# Minibinder mutations against a RelE/ParE family toxin

The target was a RelE/ParE family toxin from a type II toxin-antitoxin system of *Methanohalophilus*. Its site centred on the N-terminal helix, a neighbouring strand and the loop leading into that strand.

Target sequence: MDLYTFIECLANIDKSQLHYTAHFIKRWEARLSYYFSEIDDIYDVIANQTPVGILIQDEGKFKVHYTIDVVYDLIIVLSIKRLNPFEISLVTSYKQRANRRVREDEKSD

Starting minibinder, 92 residues: QPLKALSLPEGRDFWAAAAPVTRGLERGEEDSAQFRRDYDRMDAAANRLLARSADAALELIRSIGENSRSERVRSFAGVYYRLVLRRKKAAQ

At the start, the binder's fourth helix lay against target Tyr4, Ile7, Glu8 and Ala11 and the stretch from Asn48 to Leu55, while its third helix reached target Asp2 and Tyr4. All structures and binding outcomes here were predicted by computer, and none was measured. Each variant was compared with the working design, the best one up to that point.

## Asp31→Leu and Phe35→Trp

Neither binder Asp31, in a loop, nor Phe35, in the second helix, had a steady target contact. The pair of mutations was predicted to leave binding about the same. Leu31 only grazed target Arg100, and Trp35 target Arg103, probably burying too little surface to matter.

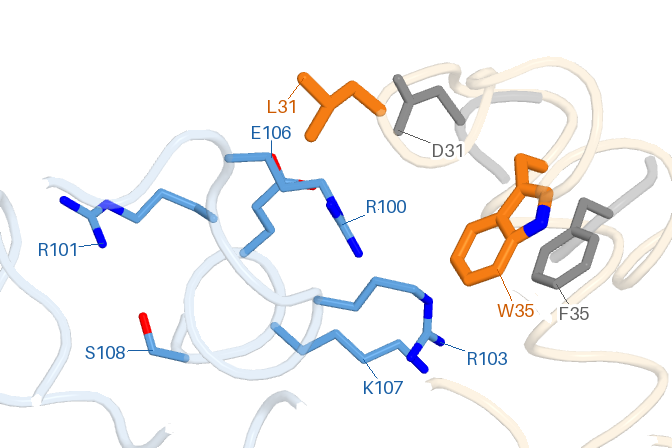
Asp31→Leu and Phe35→Trp, with old side chains in gray, new ones in orange and target residues, including Arg100 and Arg103, in blue. These views use one predicted model apiece and draw its polar contacts as dashes; the discussion ignores those that don't recur across predictions.

## Glu66→Phe

Glu66, in the binder's third helix, rested against target Tyr4, near the like charge of Asp2. Phenylalanine was predicted to be severely damaging. The binder could no longer be placed reliably, so no contacts explained the loss, though a bulky ring may have fitted poorly beside Tyr4.

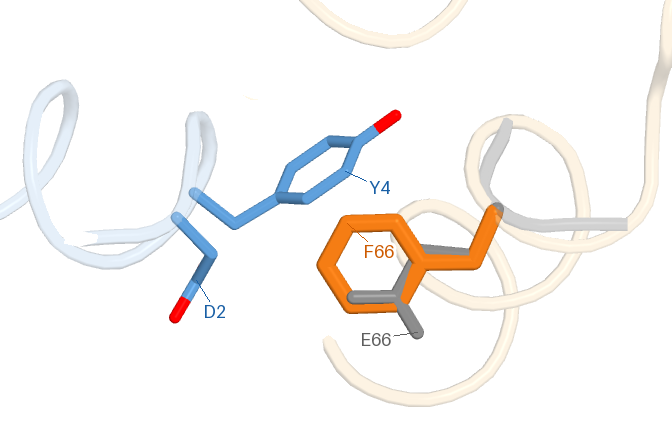
Glu66→Phe, overlaid on the working design's pose, beside target Asp2 and Tyr4.

## Ala5→Ser and Arg36→Ser

Binder Ala5, in a loop, and Arg36, in the second helix, made no lasting contact with the target. Together, the serines were predicted to weaken binding greatly, and no dependable complex emerged. An indirect effect on the binder's fold or charge was possible, but neither mutation could be singled out.

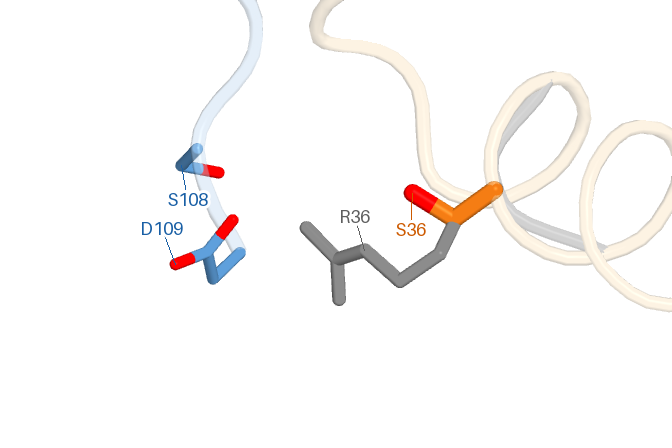
Arg36→Ser, superimposed on the working design's pose, with target Ser108 and Asp109.

## Glu59→Ala and Val79→Ile

Binder Glu59, in the third helix, had no regular target partner, while Val79, in the fourth, sat against target Val52 and Gly53. This variant was predicted to weaken binding. Ile79 kept both contacts and Ala59 made none, while binder Arg86 gained target Gln49 and Lys89 hydrogen-bonded to the backbone of target Ala11. These contacts did not explain the loss, although isoleucine may have been too large so near the strand.

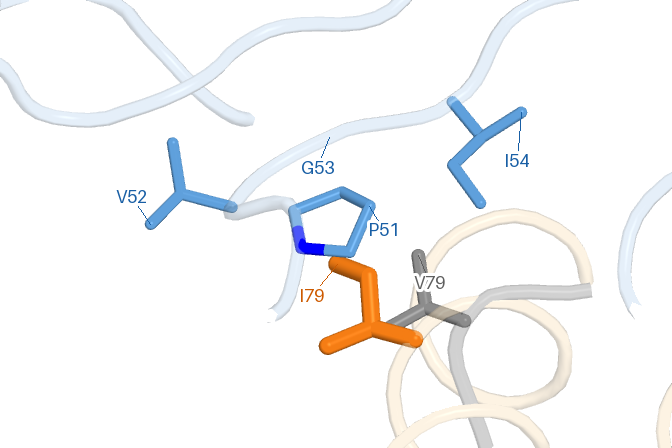
Val79→Ile against target Pro51, Val52, Gly53 and Ile54.

## Tyr81→Val

From the binder's fourth helix, Tyr81 lay across target Tyr4, Ile7 and Glu8 and hydrogen-bonded to Glu8. Predicted binding weakened sharply with valine, leaving the binder's position uncertain. A short side chain presumably could replace neither the ring's broad packing nor the hydroxyl's hydrogen bond.

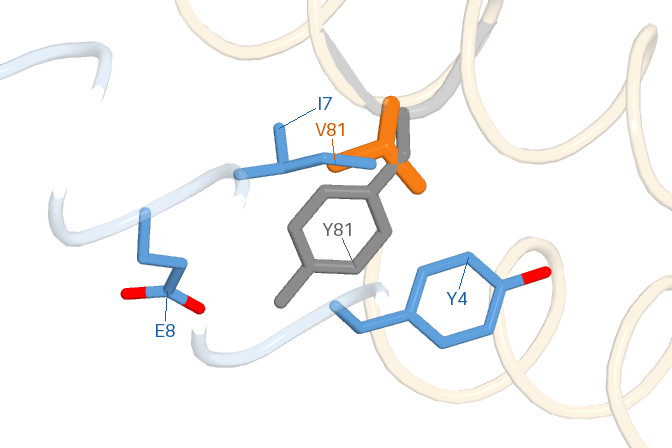
Tyr81→Val, placed on the working design's pose, with target Tyr4, Ile7 and Glu8.

## Gly78→Ala

Binder Gly78, one helical turn before Tyr81, only brushed target Tyr4, Ile7 and Ile54. Alanine was predicted to strengthen binding and entered the working design. Its methyl group met target Leu3 and Ile54, probably filling a small hydrophobic gap between helix and strand. Alanine also favors a helix more than glycine does.

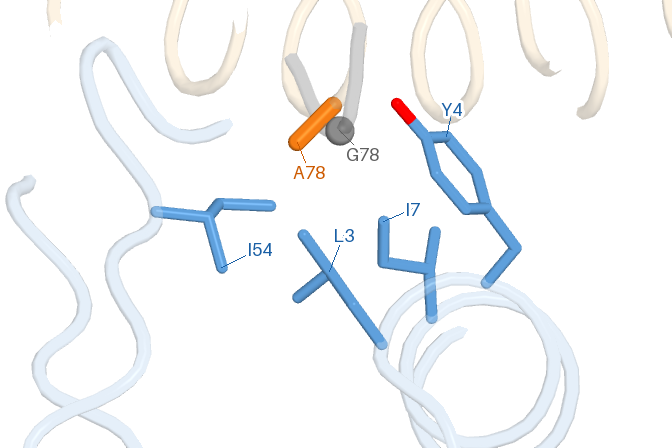
Gly78→Ala among target Leu3, Tyr4, Ile7 and Ile54.

## Leu83→Tyr

Leu83, in the binder's fourth helix, made glancing contact with target Thr50. Tyrosine was predicted to be tolerated, without benefit. It touched Thr50 just as lightly, suggesting that the ring found nothing more to bury at this edge.

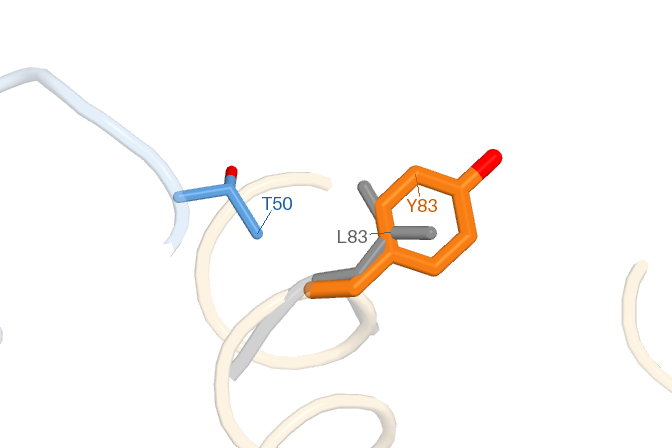
Leu83→Tyr near target Thr50.

## Arg62→Glu

Arg62, in the binder's third helix, formed a salt bridge with target Asp2 and leaned on Tyr4. Reversing its charge was predicted to be highly damaging. No trustworthy bound arrangement remained, plausibly because attraction to Asp2 had become repulsion, with binder Glu66 already close by.

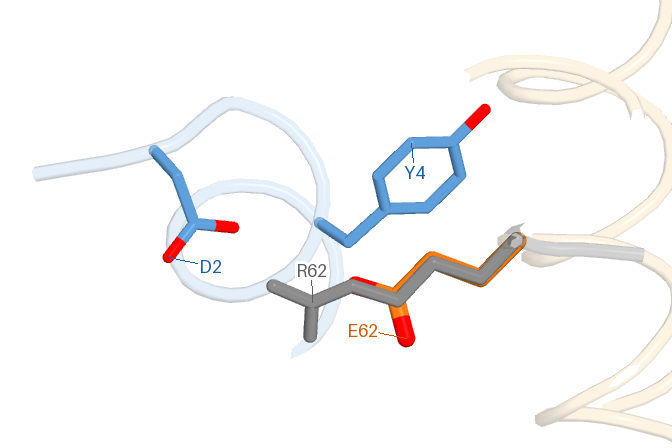
Arg62→Glu, overlaid on the working design's pose, next to target Asp2 and Tyr4.

## Arg86→Trp

Late in the fourth helix, binder Arg86 touched target Asn48 and hydrogen-bonded to its backbone. Weaker binding was predicted for tryptophan. The ring lay against target Asn48 and Gln49 without that bond, so packing apparently made a poor substitute for a flexible hydrogen-bond donor.

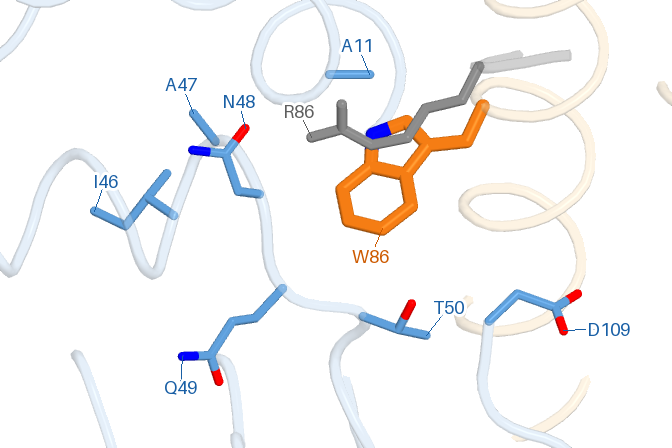
Arg86→Trp with target Ala11 and the segment from Ile46 to Thr50.

## Arg62→Ile

This mutation put a branched hydrocarbon in place of the binder arginine that contacted target Asp2 and Tyr4. It was predicted to weaken binding severely. Ile62 still touched Tyr4, but the salt bridge disappeared, binder Glu66 no longer sat near Asp2, and binder Arg82 lost target Pro51. Both replacements at position 62 thus pointed to a need for positive charge facing Asp2.

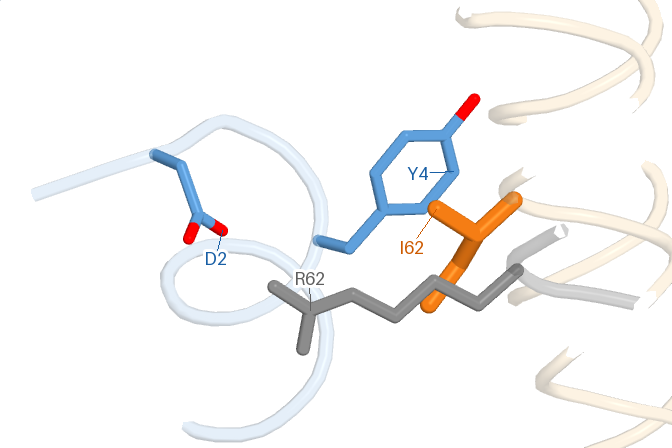
Arg62→Ile beside target Asp2 and Tyr4.

## Glu66→Gln

Binder Glu66, against target Tyr4 and near Asp2, was exchanged for its neutral amide counterpart. Predicted binding hardly changed, and the working design kept glutamate. Gln66 preserved the Tyr4 contact without the like-charge pairing. Given the phenylalanine result, size and polarity seemed to matter more here than charge.

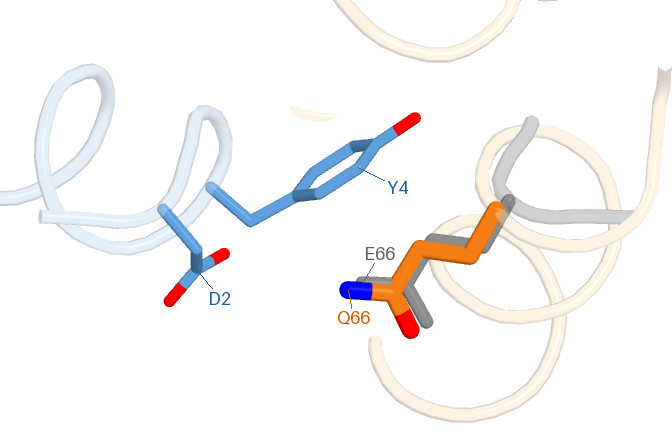
Glu66→Gln with target Asp2 and Tyr4.

## Ile61→Val

Ile61, in the binder's third helix, scarcely reached target Tyr4. Shortening it to valine was predicted to be neutral. The faint contact persisted, so the missing methyl group had probably contributed little to the interface.

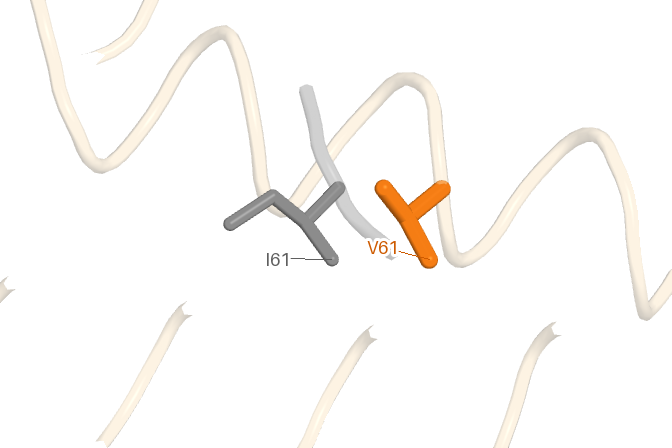
Ile61→Val, with no target residue near enough to be drawn.

## Ile61→Thr and Glu71→Arg

Binder Ile61 skimmed target Tyr4, while Glu71, at the start of the fourth helix, sat near the like charge of target Asp105. The combination was predicted to be advantageous, and both mutations were carried forward.

Thr61 remained marginal to the interface. Arg71 hydrogen-bonded through its own backbone to target Glu104 and also bonded to the backbone of Glu106. Binder Ser70 and Arg72 gained contacts with Glu104, and Arg82 bonded to the backbone of target Ala47. A positive charge beside the target's acidic C-terminal tail was the likelier explanation, but neither mutation was tested alone.

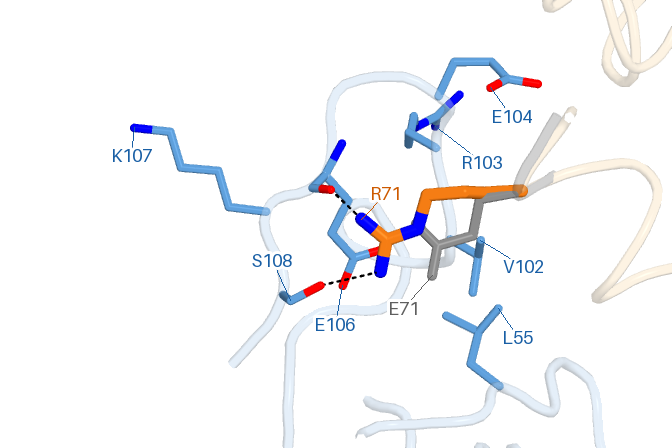
Glu71→Arg with target Leu55 and tail residues including Glu104, Glu106 and Ser108.

## Arg82→Leu

In the middle of the fourth helix, binder Arg82 lay on target Ile7, Ala11 and Pro51 and bonded to the Ala47 backbone. Leucine was predicted to strengthen binding and joined the working design. It kept the three nonpolar partners, probably covering them without the cost of partly burying a charge.

Its neighbours shifted too. Binder Leu83 settled onto target Thr50 and Leu85 onto Ala11, while Val79 lost target Val52. Binder Arg86 traded hydrogen bonds with target Asn48 and Thr50 for one to the Ile46 backbone.

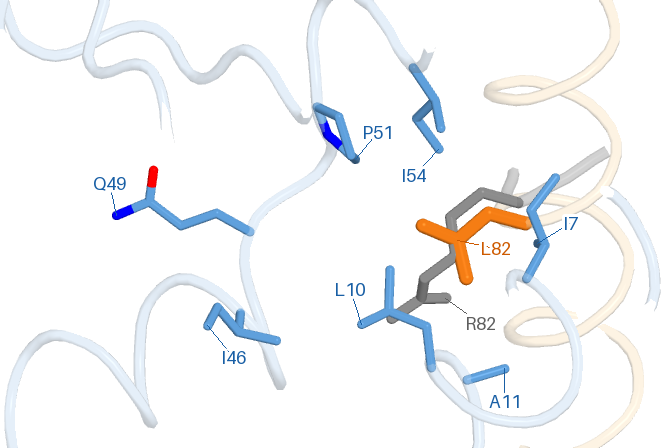
Arg82→Leu amid target residues including Ile7, Leu10, Ala11 and Pro51.

## Val79→Trp

Binder Val79 now rested on target Pro51, Gly53 and Ile54. A large loss of binding was predicted for tryptophan. It spread from target Thr50 to Gly53 and hydrogen-bonded to the Pro51 backbone, but both it and binder Ala78 lost Ile54. Despite its added contacts, the ring probably propped the helix away from the strand.

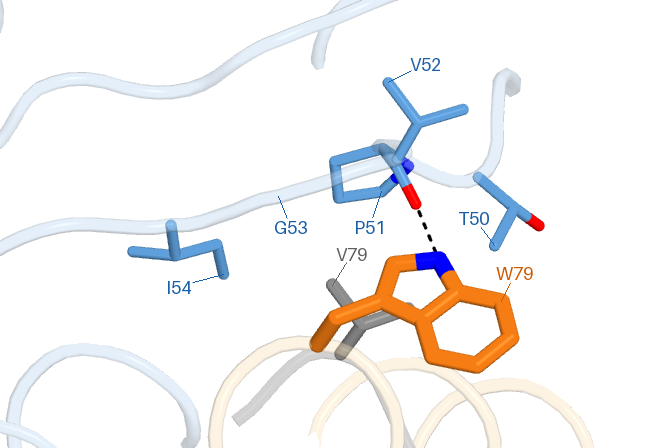
Val79→Trp along target Thr50 to Ile54.

## Arg74→Glu

Arg74, in the binder's fourth helix, lightly touched target Tyr4 and Asp109. The charge reversal was predicted to be tolerated, with no gain. Glu74 merely grazed target Leu3 and Tyr4, and charge presumably mattered little because there had been no salt bridge to lose.

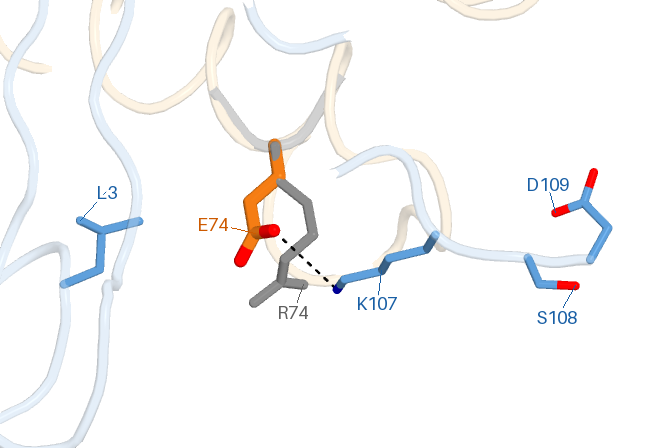
Arg74→Glu near target Leu3, Lys107, Ser108 and Asp109.

## Arg72→His

Early in the fourth helix, binder Arg72 held target Glu104 through packing, a salt bridge and a backbone hydrogen bond. Histidine left predicted binding essentially unchanged and was not adopted. It lay against target Arg103 instead, suggesting that the tail could accommodate different contacts here.

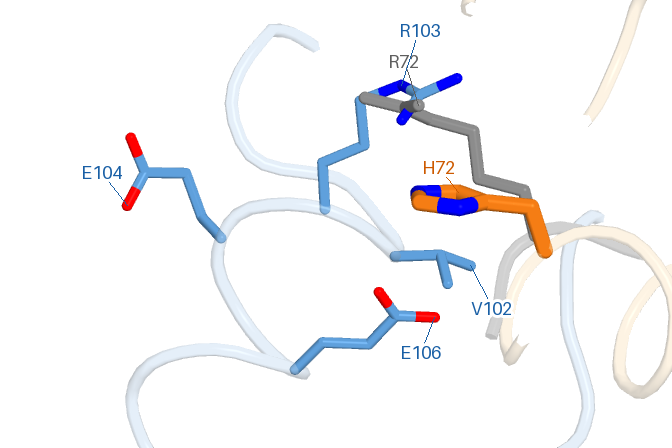
Arg72→His with target Val102, Arg103, Glu104 and Glu106.

## Arg72→Pro and Val79→Met

This variant replaced binder Arg72, the partner of target Glu104, and Val79, which touched target Pro51, Gly53 and Ile54. It was predicted to be damaging. Pro72 only brushed target Val102, and Met79 shifted to Thr50, Pro51 and Val52. Binder Leu83 lost Thr50, although Glu30 gained a salt bridge with target Arg103. Proline's lack of a backbone NH, methionine's length, or both could have been responsible.

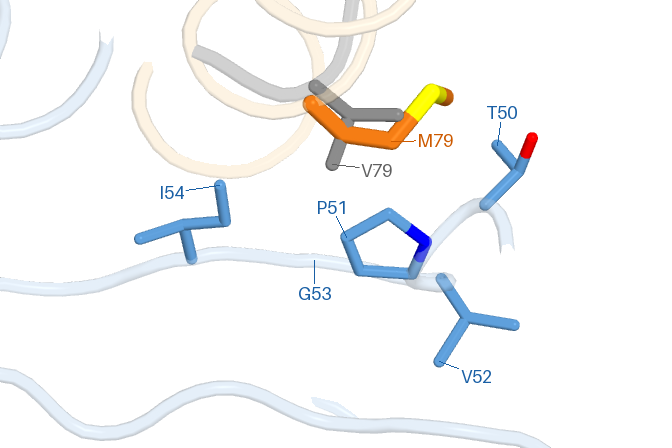
Val79→Met beside target Thr50 to Ile54.

## The resulting design

The best design combined Ile61→Thr, Glu71→Arg, Gly78→Ala and Arg82→Leu. It was predicted to bind far more strongly than the starting design, with a confidently modelled interface.

Final sequence: QPLKALSLPEGRDFWAAAAPVTRGLERGEEDSAQFRRDYDRMDAAANRLLARSADAALELTRSIGENSRSRRVRSFAAVYYLLVLRRKKAAQ

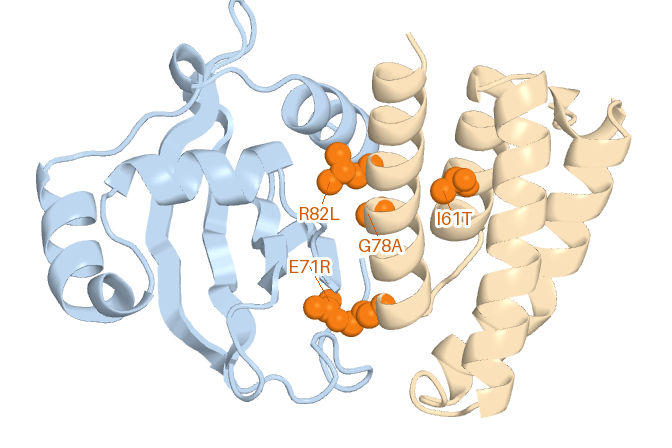
The final complex, with the target in pale blue, the binder in pale orange and side chains differing from the start as orange spheres.

## What the predictions favored

The predictions favored a fourth helix fitted closely between the target's N-terminal helix and strand. On the binder, that meant alanine at 78, compact valine at 79, tyrosine at 81 and leucine at 82, supported by Leu85, which was never varied.

Around this core they favored polar residues: binder Arg62 facing target Asp2, glutamate or glutamine at 66, and Arg86 donating hydrogen bonds to the target backbone at Ile46, Ala47 and Gln49. Binder Arg71, introduced together with Thr61, appeared to suit the acidic tail and ended in a salt bridge with target Glu106.

The changes to avoid were added bulk at 79, a large ring at 66 or 86, a short side chain at 81 and loss of the positive charge at 62. Mutations at lightly touching edges mostly made little difference, but the serine pair at 5 and 36 showed that residues without steady contacts were not automatically safe to change.